The target is inosine-5'-monophosphate dehydrogenase from Gammaproteobacteria, possibly a single domain of it.

Target sequence: MKGKTLLVKDVMSKDAFFVHPETSITQCVLGLAQHKLSGAPVADNYGQLIGFVSEQDMLPALVQSVYYCDEPRRVGDVMQSEVLTVNPNEHVLQVAKLMLEAKPKVYPVIEDNRLIGIITRRQVTTALIHSQEKCVPV

Starting minibinder: GLSADQLRFIINRIKYELWFASIDEAGDKEASEKLKRLAEQVSEAKDDKKALKALLEKMIEEFGSEEKYRNLVELFKFVVEELQ

Backbone model:
């Protein structure tokens, strides 16, 4: 209780689902559904984060495929290359402040340019409620 | 050497790529189920680098002659080198 600090690494998911830029849109959609996620980090073979892909990012390509026999689309073709990330040693409260200004529900956790997990808005809000119970009534 | 986090990333990467390959083989139930079982075996290796390396070497030998698995085999070879 006293002096306890919740860090991202204490809250994050280490075994989070992620994809590669060569992952097909079909594979990614099915993977997101399997893991009950709306988006996933995109990493290279060395574990470096290179993007983030959401259901929204893939939706235009999926709609187009219904109407046309296009070339197969890959995650790399639709992913966002500029990604909001957090560090495992950041305080959860600082991540919460970031979330006040940004819309993503899932943030890749990065250490030494490597993807090591994800932290979600749900995980952050749950952690903050725990801290609130120790200090003031809900 | 590999940290625990790097090993976990590698295991998950191989697991997901095997699972994705099983989706691509939906028209061949035997191949698809085999790939899913291999993904589970990779996951079961956990932190055992020697077991993981042995499993990867077996898969390289088994799939190495088939063009459709070239990228998967290249991933396996890459990981074997990282486990050294």
């Amino acid at each position: 209780m006293k002096g306890k600090t919740l860090l991202v690494k204490d809250v994050m998911s280490k075994d989070a689902f992620f994809v590669h830029p060569e992952t097909s849109i079909t594979q990614c959609v099915l993977g997101l559904a399997q893991h009950k996620l709306s988006g996933a980090p995109v990493a290279d073979n060395y574990g470096q984060l290179i993007g983030f892909v959401s259901e929204q990012d893939m939706l235009p390509a999926l709609v187009q495929s219904v109407y046309y026999c296009d070339e197969p689309r890959r995650v790399g073709d639709v992913m966002q290359s500029e990604v909001l990330t957090v560090n495992p040693n950041e305080h959860v409260l600082q991540v919460a402040k970031l979330m006040l200004e940004a819309k993503p529900k899932v943030y890749p956790v990065i250490e030494d340019n490597r993807l090591i997990g994800i932290i979600t808005r749900r995980q952050v809000t749950t952690a903050l409620i725990h801290s609130q119970e120790k200090c003031v009534p809900v | 050497g590999l940290s625990a986090d790097q090993l976990r990333f590698i295991i998950n990467r191989i697991k997901y790529e095997l699972w994705f390959a099983s989706i691509d083989e939906a028209g061949d139930k035997e191949a698809s189920e085999k790939l899913k079982r291999l993904a589970e075996q990779v996951s079961e290796a956990k932190d055992d680098k020697k077991a993981l390396k042995a499993l990867l070497e077996k898969m390289i030998e088994e799939f190495g002659s088939e063009e459709k698995y070239r990228n998967l085999v290249e991933l396996f070879k890459f990981v074997v080198e990282e486990l050294q």

Every structure and outcome here is a prediction from a computed model of the interface, not a measurement.

What happens when the binder takes histidine in place of Arg8 and tyrosine in place of Phe20? The design ranks far below the baseline, the best design so far, which for now is the starting sequence. Both residues sit on the binder's first helix, where Arg8 forms a salt bridge with the target's Asp15 and Phe20 rests against its Phe17, Thr23 and Gln27. Histidine is shorter and mostly uncharged, and tyrosine's hydroxyl needs room, but no reliable pose emerges to show which matters.

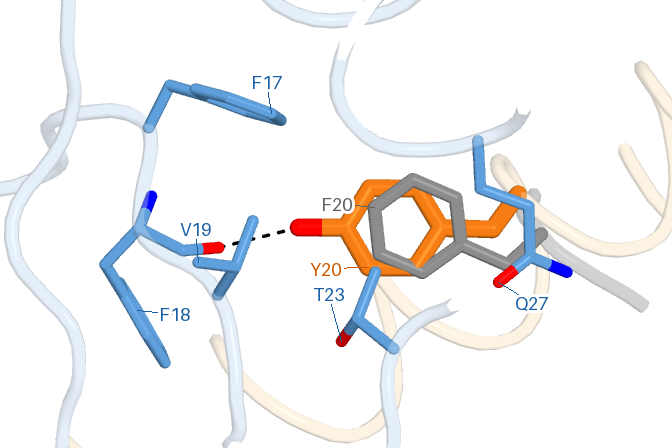
Tyrosine in place of Phe20 near Phe17, Thr23 and Gln27, with the old side chain gray, the new one orange and target residues blue. Here and below, any dashes link polar atoms that lie close in one sampled model; the discussion ignores those that don't recur across predictions.

How about glutamine in place of Phe9, with histidine in place of Asn12? Computed binding drops sharply, and the model cannot place the binder with confidence. In the baseline, Phe9 lies against the target's Phe18, Ala43 and Gly47, while Asn12 touches Phe18 and hydrogen-bonds to Asp15. Polar glutamine is plausibly a poor match for that nonpolar patch, though histidine may contribute.

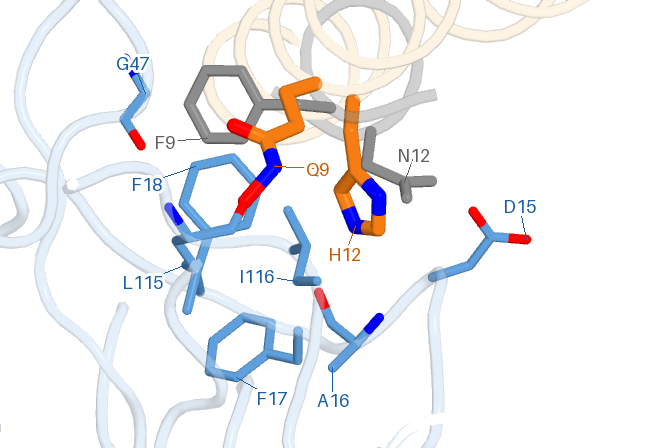
Glutamine in place of Phe9 and histidine in place of Asn12, near the target's Asp15, Phe18 and Gly47.

What do tyrosine in place of Asn12 and leucine in place of Ile23 bring? The modelled interaction gets weaker. Leu23 still meets the target's Leu30, and Tyr12 lies against Asp15 and Phe18 without the old hydrogen bond. The binder's Glu82 gains a hydrogen bond to Tyr46, but its Gln6 leaves Arg114 and its Trp19 leaves Leu30. The bulky ring may be nudging the helix out of position.

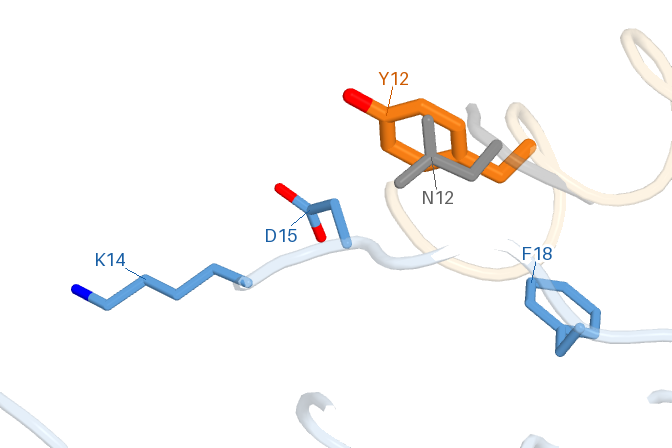
Tyrosine in place of Asn12, beside the target's Lys14, Asp15 and Phe18.

Suppose we put leucine in place of Asn12 and glutamate in place of Lys50? This design ranks higher and becomes the baseline. Leu12 also gives up the hydrogen bond to the target's Asp15, but keeps touching Asp15 and Phe18. A nonpolar side chain smaller than tyrosine may cover Phe18 without crowding. Position 50, on the third helix, makes no lasting target contact either way, so leucine is the likelier cause, though it is not tested alone.

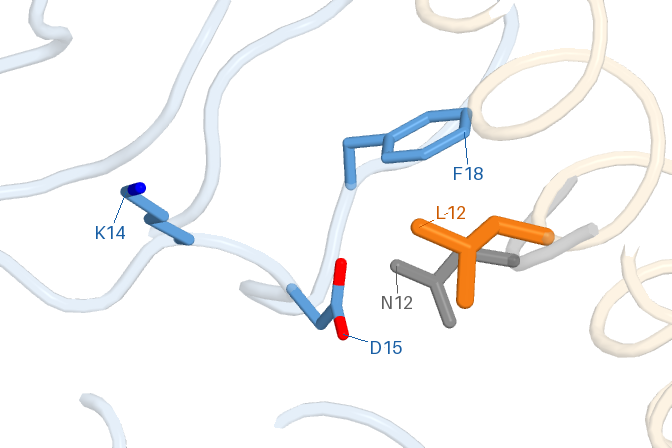
Leucine in place of Asn12, beside the target's Lys14, Asp15 and Phe18.

Where do leucine in place of Trp19 and asparagine in place of Asp24 leave us? The pair is expected to hurt badly and yields no dependable pose. Trp19 spreads across Leu30, Gly31 and Gln34 on a target helix, and Asp24 hydrogen-bonds to nearby Gln27. Leucine covers less surface, and neutral asparagine may accept that bond less well.

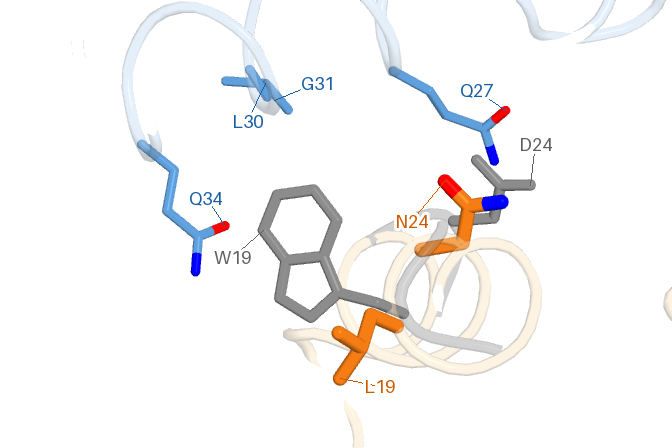
Leucine in place of Trp19 and asparagine in place of Asp24, facing the target's Gln27, Leu30, Gly31 and Gln34.

What follows from asparagine in place of Tyr16 and glutamate in place of Lys29? Computed binding goes down. Tyr16 lies against Phe17 and Phe18 in a target loop, whereas Asn16 offers only a hydrogen bond to the Phe18 backbone. That bond probably cannot repay the lost aromatic packing. Position 29, on the second helix, has no persistent target contact before or after.

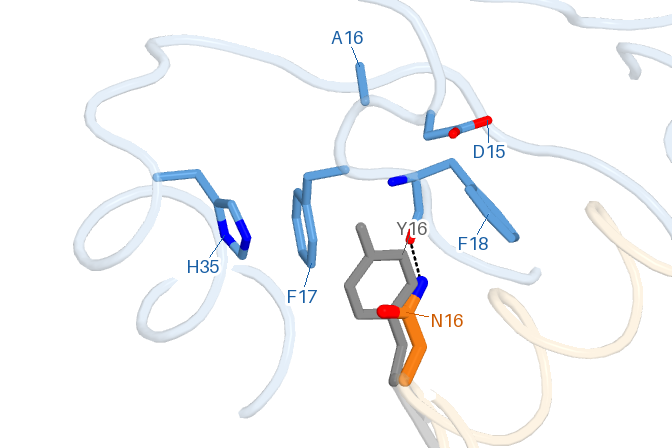
Asparagine in place of Tyr16, near the target's Ala16, Phe17 and Phe18.

And serine in place of Phe20, together with glutamine in place of Leu75? The design ranks much lower, with its placement uncertain. Serine is probably too small to fill the ring's space against the target's Phe17, Thr23 and Gln27. Leu75, on the fourth helix, only grazes the target's Asn45, although replacing it could disturb the binder's own fold.

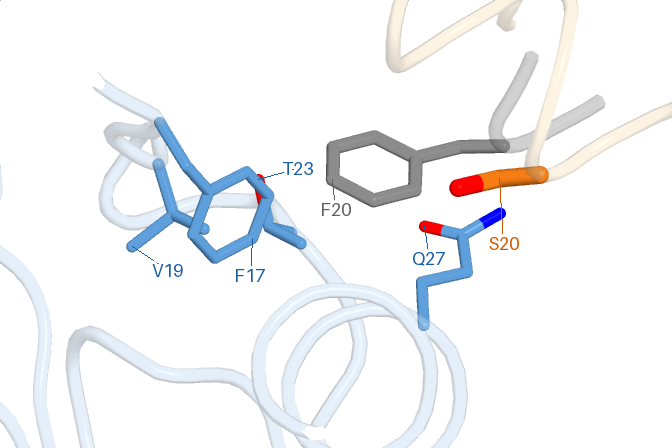
Serine in place of Phe20, near the target's Phe17, Thr23 and Gln27.

What is the effect of glutamate in place of Asp5 and phenylalanine in place of Arg8? The predicted interaction weakens. Phe8 touches the target's Lys14 and Asp15 but cannot form arginine's salt bridge, and Glu5 loses aspartate's faint contact with Arg114. Although the binder's Tyr16 gains contact with Ala16, a nonpolar ring between two charged residues seems a poor trade.

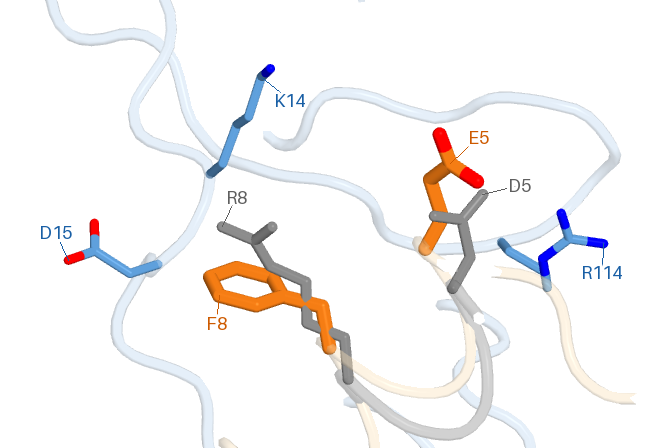
Phenylalanine in place of Arg8 and glutamate in place of Asp5, with the target's Lys14, Asp15 and Arg114.

How does the binder fare with glutamine in place of Arg13 and glutamine in place of Glu82? Computed binding rises greatly, and both substitutions join the baseline. Like arginine, Gln13 lies against the target's Phe18 and His20 and hydrogen-bonds to Asn45, but it adds a hydrogen bond to His20. A shorter, neutral amide may fit better between these loops, though the credit cannot be separated from Gln82, which now brushes Asn45 and Tyr46. The binder's Asp5 also gains contact with Ile116. Arg8 loses its salt bridge to Asp15, so that bridge appears dispensable.

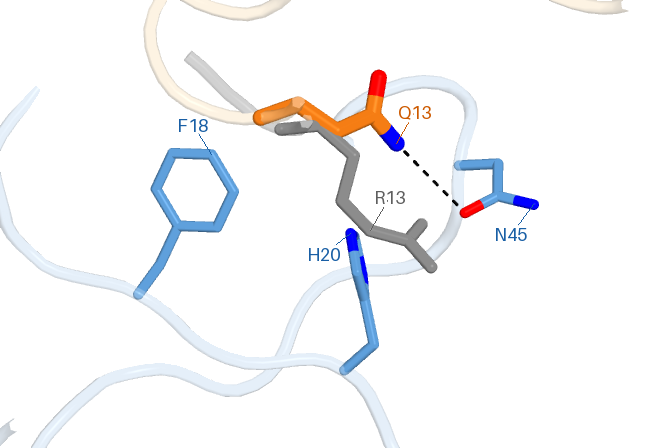
Glutamine in place of Arg13, among the target's Phe18, His20 and Asn45.

What if we pair arginine in place of Gln13 with asparagine in place of Phe20? The design falls far below the baseline and has no trustworthy pose. Arginine lacked the hydrogen bond to the target's His20 before, yet it allowed the binder to dock, which casts more suspicion on losing the Phe20 ring.

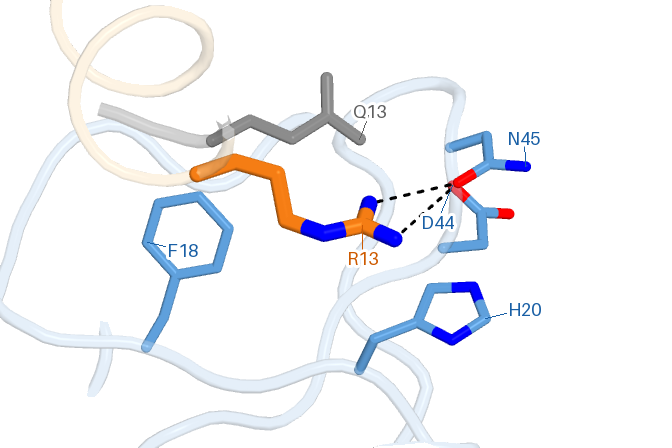
Arginine in place of Gln13, near the target's Phe18, His20 and Asn45.

Do valine in place of Tyr16 and phenylalanine in place of Gln82 help or hurt? They are expected to hurt greatly, and the docking becomes uncertain. In this baseline, Tyr16 touches the target's Ala16, Phe17 and Phe18 and hydrogen-bonds to the Ala16 backbone. Valine has neither the reach nor the hydroxyl, and is less suited to a helix. The effect of Phe82 remains unclear.

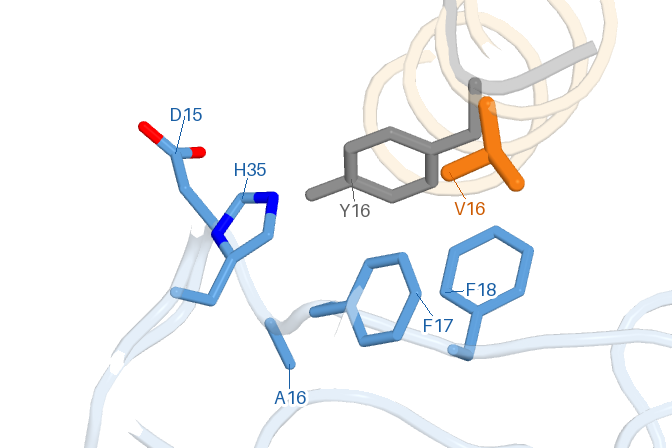
Valine in place of Tyr16, overlaid on the baseline's pose near the target's Ala16, Phe17 and Phe18.

What comes of asparagine in place of Tyr16 alongside arginine in place of Phe78? The modelled interaction gets much weaker. Asn16 again trades ring packing for a bond to the target's Phe18 backbone. On the fourth helix, Phe78 rests on the target's Asn45 and Tyr46, while Arg78 finds no lasting partner. Arg8 regains its salt bridge, but Asp5 and Gln6 lose their contacts with Ile116 and Arg114. Removing two aromatic supports probably explains the drop.

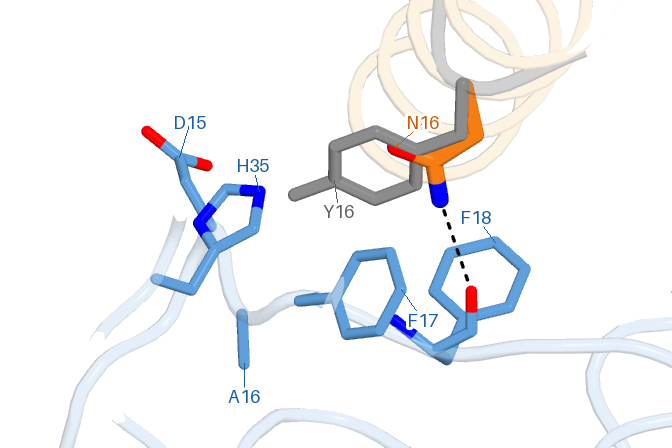
Asparagine in place of Tyr16, beside the target's Asp15, Ala16, Phe17 and Phe18.

How do histidine in place of Phe9 and leucine in place of Glu17 compare with the baseline? They rank far lower, without a settled pose. Glu17 only skims the target's His20 and Thr23, so position 9 is the stronger suspect. Histidine keeps a ring, but it may be too small and polar for Phe18, Ala43 and Gly47.

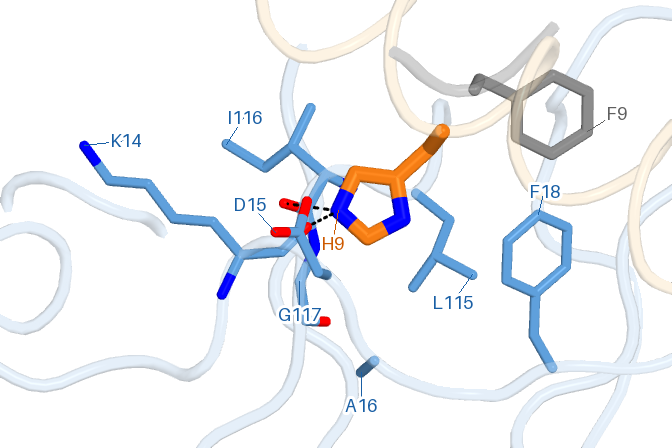
Histidine in place of Phe9, near the target's Ala16, Phe18 and Ile116.

What about serine in place of Gln13 and aspartate in place of Phe20? Computed binding goes down steeply, and no convincing pose is found. Serine is probably too short to bridge the target's His20 and Asn45, while aspartate would bring a charge against Phe17. Either could be responsible.

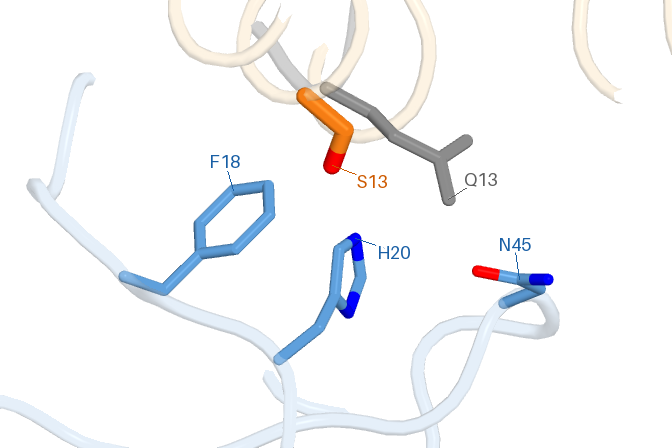
Serine in place of Gln13, overlaid on the baseline's pose near the target's Phe18, His20 and Asn45.

Which way do tryptophan in place of Tyr16 and histidine in place of Phe78 move the design? It ranks lower. Trp16 keeps tyrosine's packing and backbone hydrogen bond and also reaches the target's His35. His78, however, loses steady contact with Asn45 and Tyr46, and the binder's Asp5 leaves Ile116. The contacts point toward position 78, leaving tryptophan's own effect unresolved.

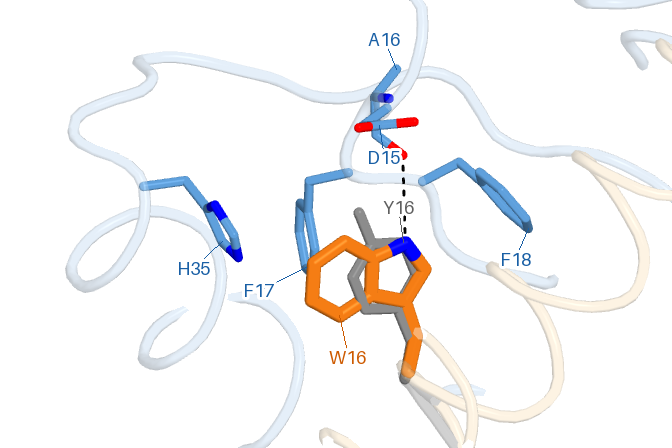
Tryptophan in place of Tyr16, with the target's Ala16, Phe17, Phe18 and His35.

What happens with arginine in place of Tyr16 and lysine in place of Ile23? The predicted interaction becomes far weaker, and the binder's position is unresolved. Tyr16 covers the target's Phe17 and Phe18, and Ile23 meets its Leu30. Flexible, charged side chains plausibly suit neither greasy surface.

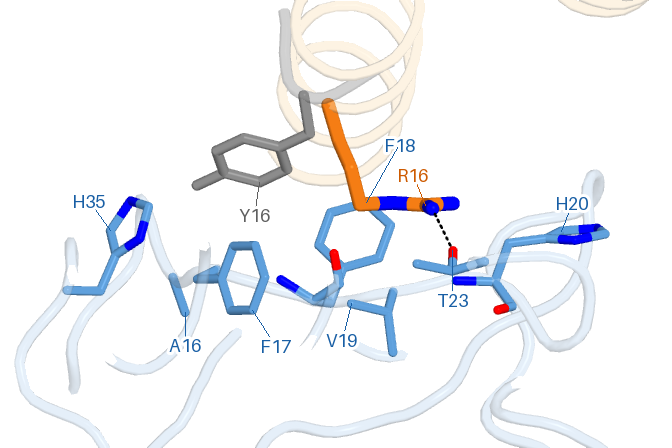
Arginine in place of Tyr16, near the target's Phe17, Phe18 and His35.

And what of lysine in place of Phe9 with serine in place of Gln82? This design ranks far lower and lacks a reliable pose. Gln82 makes only glancing contact, whereas lysine would put a charge on the target's Phe18, Ala43 and Gly47 patch. As with glutamine and histidine, the likely problem is polarity where a nonpolar ring sat.

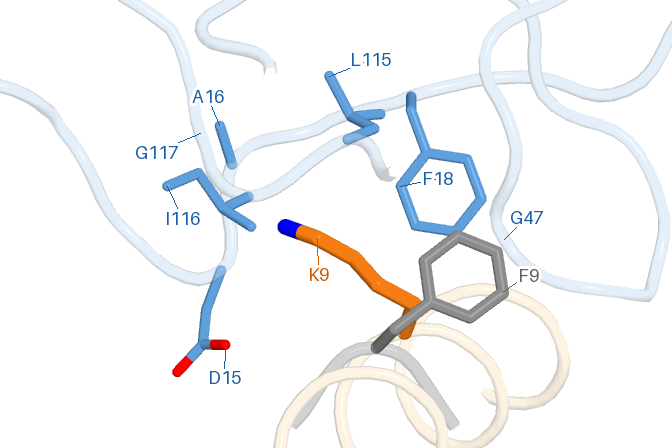
Lysine in place of Phe9, near the target's Phe18, Gly47 and Ile116.

The best design overall therefore carries leucine in place of Asn12, glutamine in place of Arg13, glutamate in place of Lys50 and glutamine in place of Glu82. It ranks far above the start, with a confidently predicted interface.

Final sequence: GLSADQLRFIILQIKYELWFASIDEAGDKEASEKLKRLAEQVSEAKDDKEALKALLEKMIEEFGSEEKYRNLVELFKFVVEQLQ

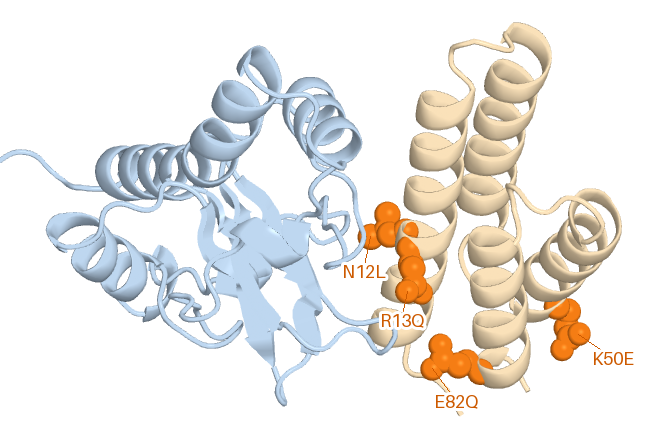
The whole final complex, with the target pale blue, the binder pale orange and side chains that differ from the start shown as orange spheres.

So what does this target want from a binder? The predictions favor a first helix that lays Phe9, Tyr16 and Phe20 over the surface around the target's Phe17 and Phe18. Beside them they favor a medium-sized nonpolar residue at binder position 12, and a neutral amide at 13 that can hydrogen-bond to the target's His20 and Asn45. Trp19, Ile23 and Asp24 supply a broad ring, a nonpolar contact and a hydrogen bond along the target's helix, while Phe78 adds an aromatic support against its Asn45 and Tyr46.

Since every substitution comes paired with another, these preferences are inferences. The predictions argue against small, polar or charged replacements for the aromatic residues, against charge at binder position 23, and against bulky rings at 8 and 12. At position 20, even tyrosine is suspect.